# Reading a nanobody interface, residue by residue

The target was a SPOR domain-containing protein from Rhodobacterales, possibly a single domain of it: MTRNILTLSIVFLMATGLTATAQAACVAEYKAKRDNPLELYYNVAQISGPCTKANARAQLQAQLARQGLTLLKVLSVRNQ

The starting binder was a 125-residue nanobody: EVQLVESGGGLVQPGGSLRLSCAASGFTSSKAVMAWFRQAPGKEREGVSGINTSSGSTYYADSVKGRFTISSDNAKNTVYLQMNSLRPEDTAVYYCARSEFLTEHLGREHAYEYWGKGTLVTVSS

Predicted structure:
Amino acid sequence: MTRNILTLSIVFLMATGLTATAQAACVAEYKAKRDNPLELYYNVAQISGPCTKANARAQLQAQLARQGLTLLKVLSVRNQ
Amino acid sequence: EVQLVESGGGLVQPGGSLRLSCAASGFTSSKAVMAWFRQAPGKEREGVSGINTSSGSTYYADSVKGRFTISSDNAKNTVYLQMNSLRPEDTAVYYCARSEFLTEHLGREHAYEYWGKGTLVTVSS
């Protein structure tokens, strides 16, 4: 958080210091399909919350459905 | 019966070249991603290069960009890996892999459903 934007030389260090690493990013590998016509896809996505296959499956099912895709399988989850 | 058969491995001096071939047979879909992986002694298998045979898009690991070229002959269901400027660290068993799940990047090992038995490449000074 930029608490003191009025002191330009200090504020950006606070934000950059807190964002030094994108930690605990959970990445899932998955397979999905689209019907009519049938097309098969492999991809990766970032997952919010617990880095588990169950959580990844739930998030990916919802996300992919908005794109007209059906989740077939979560292959792996891993923290970066 | 589906099958992937690698060939072209061998012993070569540093700076030399080899061309690997992977012949695919028995697959009914023409849409696929074909890839080369390699495994050096004591190391995990790593992706080297891949090609989306539908789009023609190609992908490379950073360690091989500019030295290796992947290509396909879709009429022969064969993928090639031209390896130039070979280095001792390229020594590994090279595996051909195939997935019918399409991607726009070099996928990790789990992306691929079918695997060949591998061909040994030794780069020795």

The site lay mainly on the target's strands, around L40, Y41 and Y42. The binder's CDR3 loop met it by resting F101 against target K31, L40, Y41, Y42 and L72, pairing the backbone of L102 with L40 and Y42, and forming salt bridges from R108 to E29 and from E113 to target K31.

Every structure and binding effect described here was a computational prediction, not a measurement. Each candidate carried substitutions in the binder and was compared with the parent, the best design so far. Numbering runs sequentially along each chain, without an antibody scheme.

## 1. R108→T

This CDR3 substitution was predicted to be harmful. Arginine had bridged to target E29, although it sat near the like charge of target R78. Threonine kept a hydrogen bond to E29, but the salt bridge vanished, as did the bond from binder T103 to the Y42 backbone. Either loss may have mattered.

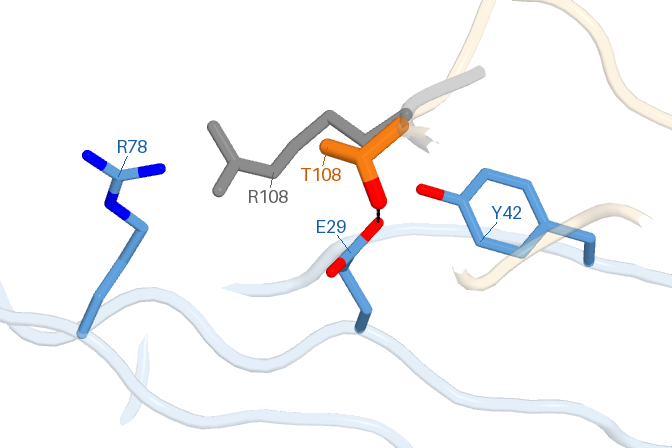
R108→T near target E29, Y42 and R78, with the old side chain gray, the new one orange and target residues blue. Dashes in these pictures mark polar contacts in a single prediction; the text counts only contacts that most of the models share.

## 2. F101→I + T103→L + G107→D

These substitutions were predicted to be very damaging, and the binder could not be placed reliably. Isoleucine removed the aromatic ring at 101, leucine lacked the hydroxyl of T103, and aspartate added charge where glycine had grazed target Y42. Their effects could not be separated.

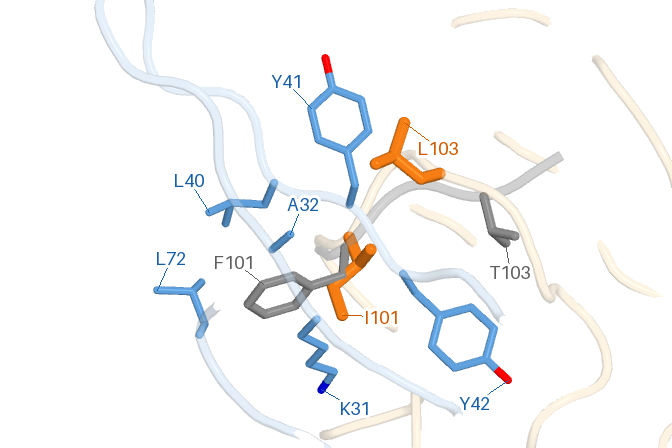
F101→I + T103→L laid onto the parent's pose, near target L40, Y41, Y42 and L72.

## 3. G107→Y + R108→N + H110→W

The prediction for this candidate was strongly harmful. Y107 found no lasting partner, N108 gave up the salt bridge and only brushed target Y42, and W110 lay against E29 whereas histidine had touched L75. The added rings apparently offered little compensation.

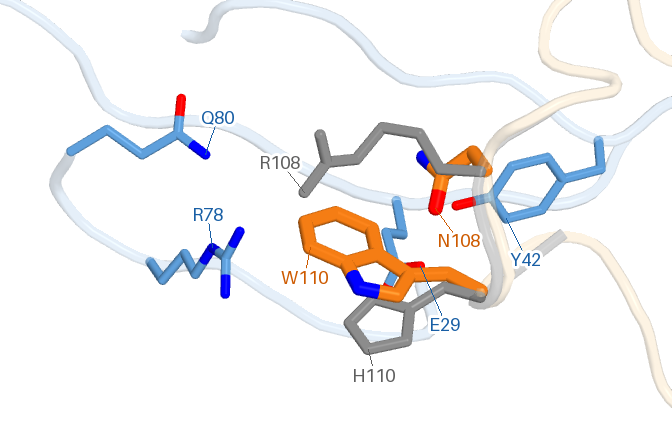
R108→N + H110→W, with the old binder laid onto the new pose, near target E29, Y42 and R78.

## 4. F101→T + R108→K

This pair was predicted to be severely damaging, leaving no dependable binding arrangement. Lysine preserved the positive charge at 108, so suspicion fell more on threonine, a small, polar replacement for a ring with broad target contact.

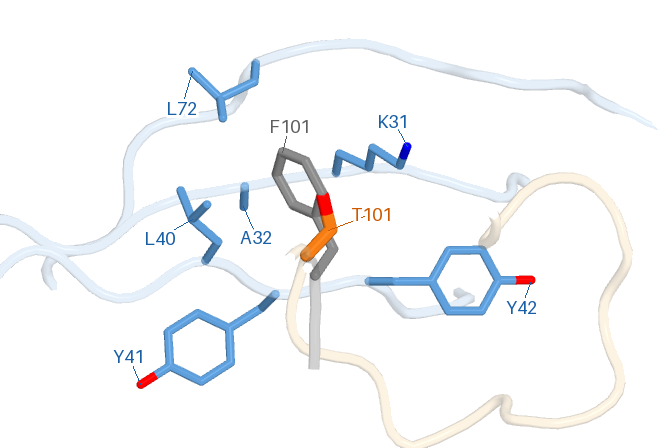
F101→T laid onto the parent's pose, near target K31, L40, Y41, Y42 and L72.

## 5. E100→L + R108→G + H110→Y

Together, these were predicted to be very harmful. Leucine, like glutamate, only skimmed target L40. G108 bonded to E29 and Y42 through its backbone, and Y110 extended the L75 contact to S76. Those gains seemingly failed to offset losing the salt bridge and the T103 hydrogen bond.

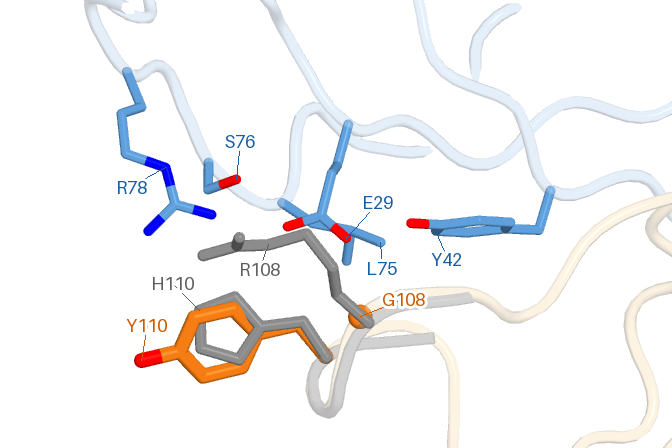
R108→G + H110→Y near target E29, Y42, L75, S76 and R78.

## 6. L102→F + T103→S

This candidate was predicted to be tolerated, about level with the parent, which stayed. Phenylalanine kept the backbone pairing and added contact with target Y41, while serine still touched Y42 but lost the hydrogen bond. Binder H105 reached V44, and R108 shifted its packing from E29 to Y42 and V44. Gains and losses may have cancelled.

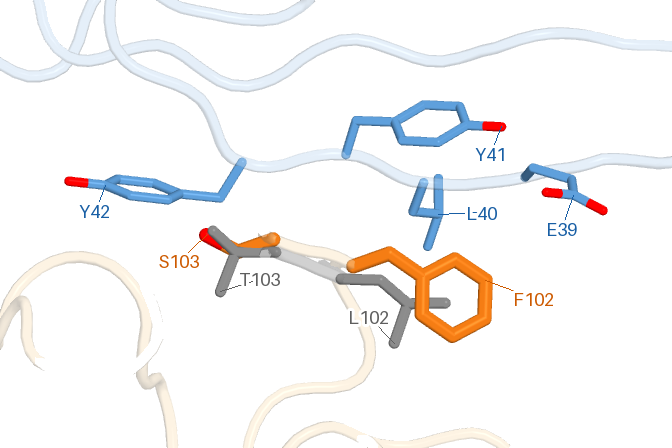
L102→F + T103→S near target L40, Y41 and Y42.

## 7. L102→W

Tryptophan at 102 was predicted to be advantageous, and this candidate became the parent. The backbone pairing held, the indole lay against target Y41, and H105 and R108 shifted as in candidate 6. A plausible reading was that the extra packing paid off here, with the T103 hydrogen bond intact.

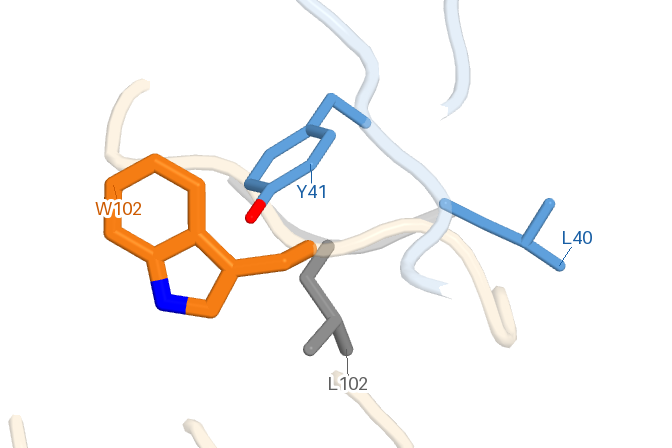
L102→W beside target L40 and Y41.

## 8. F101→Q + T103→Y + R108→E

A heavily damaging effect was predicted, with no trustworthy placement on the target. Glutamine made position 101 polar, tyrosine brought bulk to where threonine had bonded to the Y42 backbone, and glutamate put a negative charge near target E29. Any of these could have contributed.

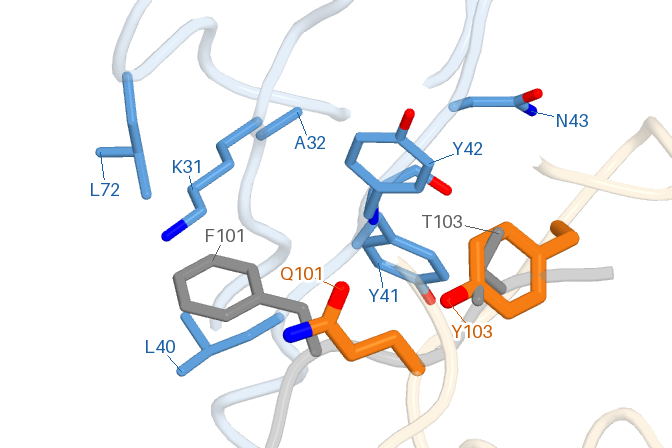
F101→Q + T103→Y near target L40, Y41, Y42 and N43.

## 9. T103→G + R108→N + A111→Y

This combination was predicted to be very harmful, and its docking remained uncertain even with F101 retained. All the original residues had touched target Y42. Removing one side chain, shortening another and enlarging the third may have spoiled the fit around that ring.

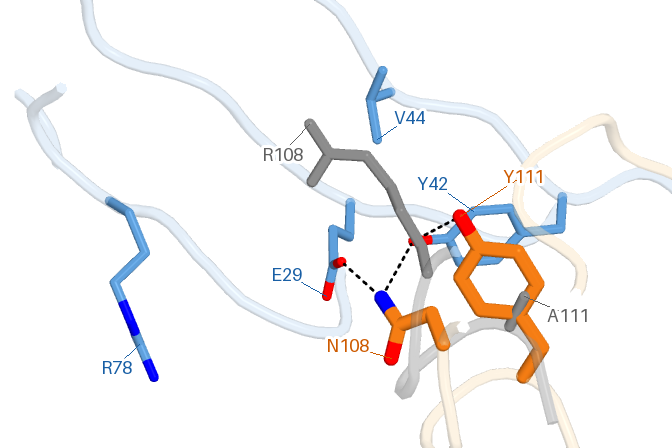
R108→N + A111→Y near target E29, Y42, V44 and R78.

## 10. F101→K + R108→Y

These substitutions were predicted to be highly damaging, and no reliable complex emerged. Lysine brought a positive charge to a largely hydrophobic patch beside target K31, a likely mismatch. Tyrosine also displaced the arginine that had rested on Y42 and V44, so the blame remained shared.

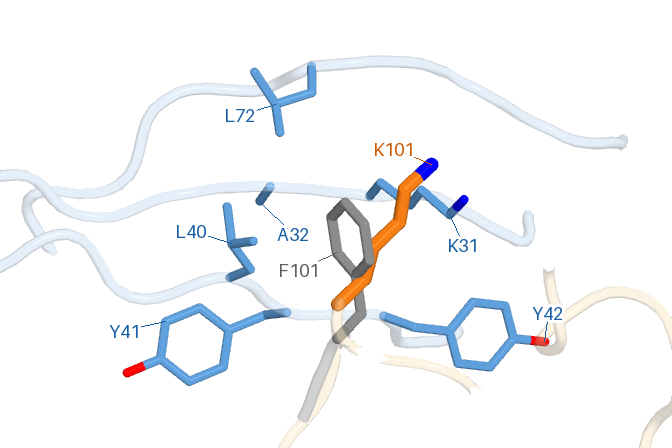
F101→K laid onto the parent's pose, near target K31, L40, Y41, Y42 and L72.

## 11. E100→L + F101→P + A111→D

The predicted effect was severely harmful, with the binder's position unresolved. Glutamate had scarcely met target L40. More likely problems were proline, which removed the aromatic ring and constrained the backbone beside the paired segment, and aspartate, which put charge where alanine had contacted Y42.

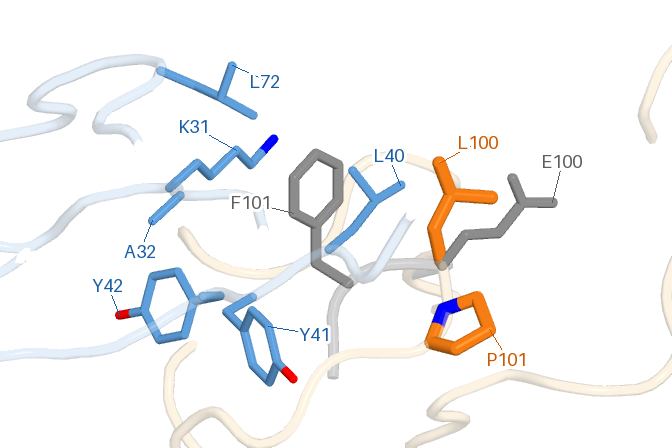
E100→L + F101→P laid onto the parent's pose, near target L40, Y41, Y42 and L72.

## 12. W102→G + R108→N

This pair was predicted to be very damaging. Glycine preserved the backbone pairing but lost the contact with target Y41, and asparagine traded packing on Y42 and V44 for a hydrogen bond to Y42. Hydrogen bonds alone seemed a poor replacement for that side-chain coverage.

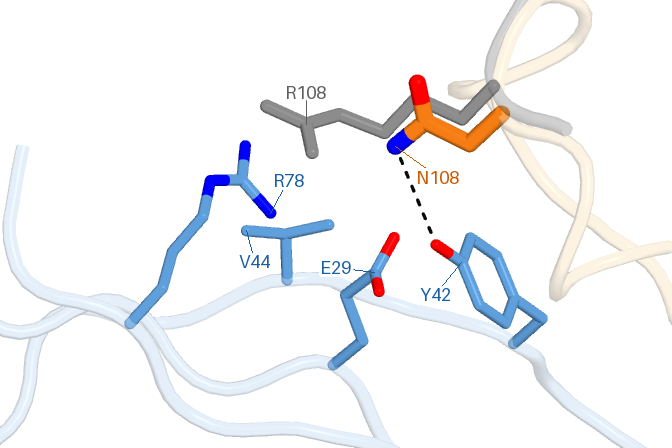
R108→N near target E29, Y42, V44 and R78.

## 13. T53→I + H110→N

This candidate was predicted to be helpful, and both substitutions were carried forward. Position 53, in CDR2, made no persistent target contact before or after. In the parent, H110 had come to touch and hydrogen-bond with target E29, and asparagine did the same. The contacts did not explain the gain.

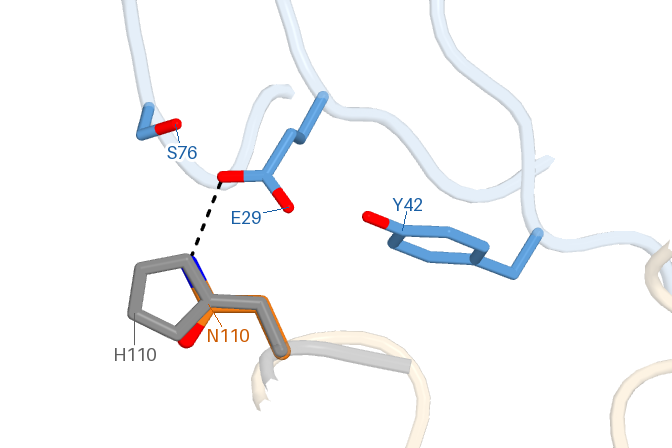
H110→N near target E29, Y42 and S76.

## 14. T103→S + N110→T

Though chemically modest, these were predicted to be strongly harmful. Serine again lost the bond to the target's Y42 backbone, while T110 hydrogen-bonded to E29 and Y42 but no longer packed against E29. Because T103→S had been tolerated in candidate 6, the cost perhaps came from position 110 or from the combination.

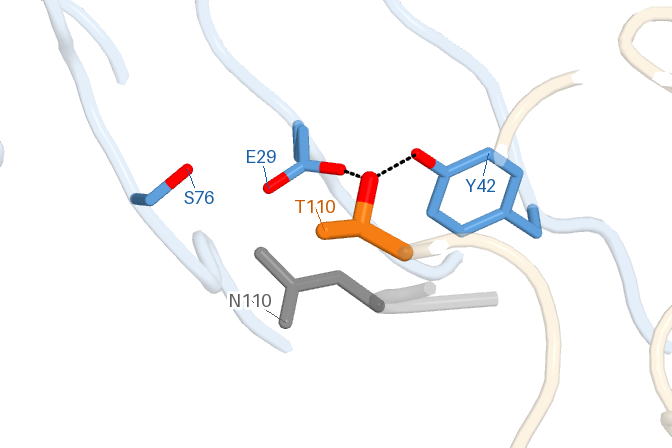
N110→T near target E29, Y42 and S76.

## 15. E100→P + W102→L + G107→L

The trio was predicted to be advantageous and became the new parent. Proline settled against target L40, which glutamate had only grazed, and binder K31 in CDR1 gained packing against target E39. Restoring L102 gave up the Y41 contact but kept the backbone pairing, and position 107 still had no stable partner. Proline may have stiffened the loop usefully, but no substitution was tested alone.

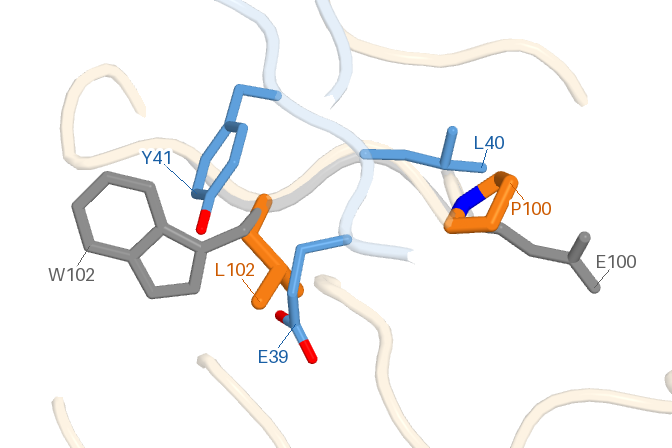
E100→P + W102→L near target E39, L40 and Y41.

## 16. P100→V + F101→M

For this pair, the prediction was very damaging. Valine lost the contact with target L40, and methionine retained much of the ring's footprint but missed L72. Binder L102 gained contact with E39 and Y41, while binder K31 lost its packing on E39. Flexible methionine may have filled the patch less well, though losing proline could have mattered too.

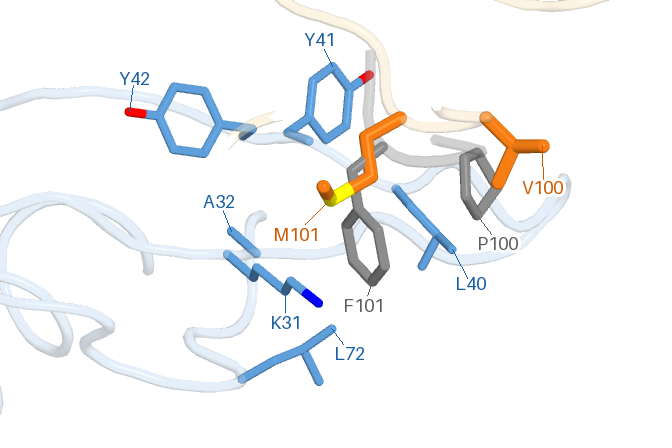
P100→V + F101→M near target K31, L40, Y41, Y42 and L72.

## 17. K31→R + L102→F

These substitutions were predicted to be harmful, so the parent stayed. Binder K31 had formed a salt bridge with target E39, whereas arginine only brushed L38 and E39. Phenylalanine kept the backbone pairing and reached Y41, as in candidate 6, making the lost bridge the likelier cause.

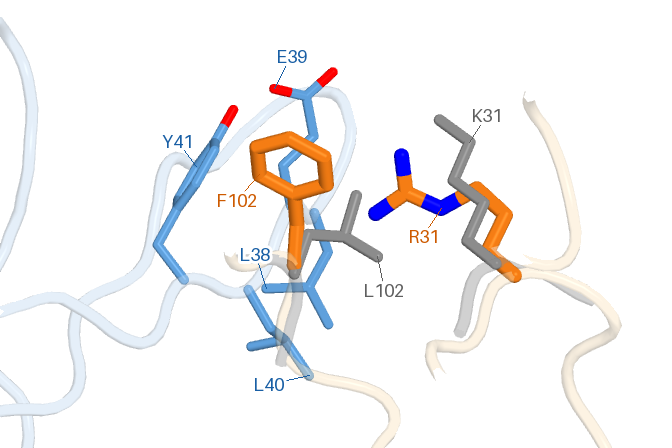
K31→R + L102→F near target L38, E39, L40 and Y41.

## What the target wanted

The best design overall was candidate 15, which differed from the start by T53→I + E100→P + G107→L + H110→N. It was predicted to be far better than the start, with a confidently modelled interface.

Its sequence was: EVQLVESGGGLVQPGGSLRLSCAASGFTSSKAVMAWFRQAPGKEREGVSGINISSGSTYYADSVKGRFTISSDNAKNTVYLQMNSLRPEDTAVYYCARSPFLTEHLLRENAYEYWGKGTLVTVSS

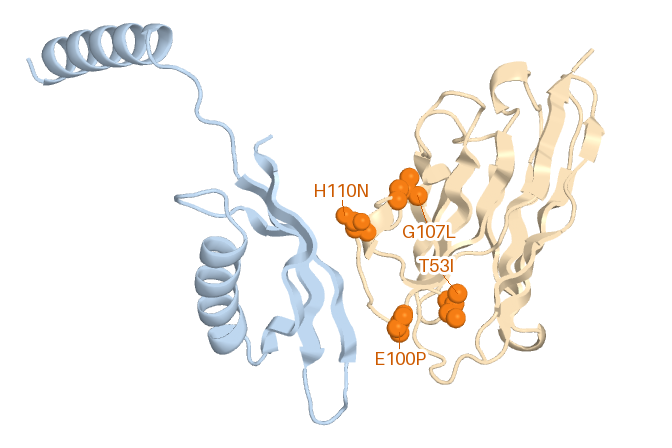
The final complex, with the target pale blue, the binder pale orange and side chains that differ from the start as orange spheres.

The predictions favored a CDR3 paired with target L40 and Y42 through the backbone at 102, where leucine or tryptophan served well. Beside it they favored an aromatic F101 reaching L72, P100 against L40, and T103 bonded to the Y42 backbone. Binder H105 bonded to N43, little A111 fitted against Y42, and the long R108 covered Y42 and V44.

Around this core, the favored design met charge with complementary partners: binder R108 and the polar N110 at target E29, binder E113 at target K31, and binder K31 at target E39. The predictions argued against replacing F101 or R108, since every candidate that did so fell behind, although only R108→T was tested alone. They also urged caution with glycine at 102 or 103, bulk or charge at 111, and seemingly conservative swaps that cost a salt bridge or close packing.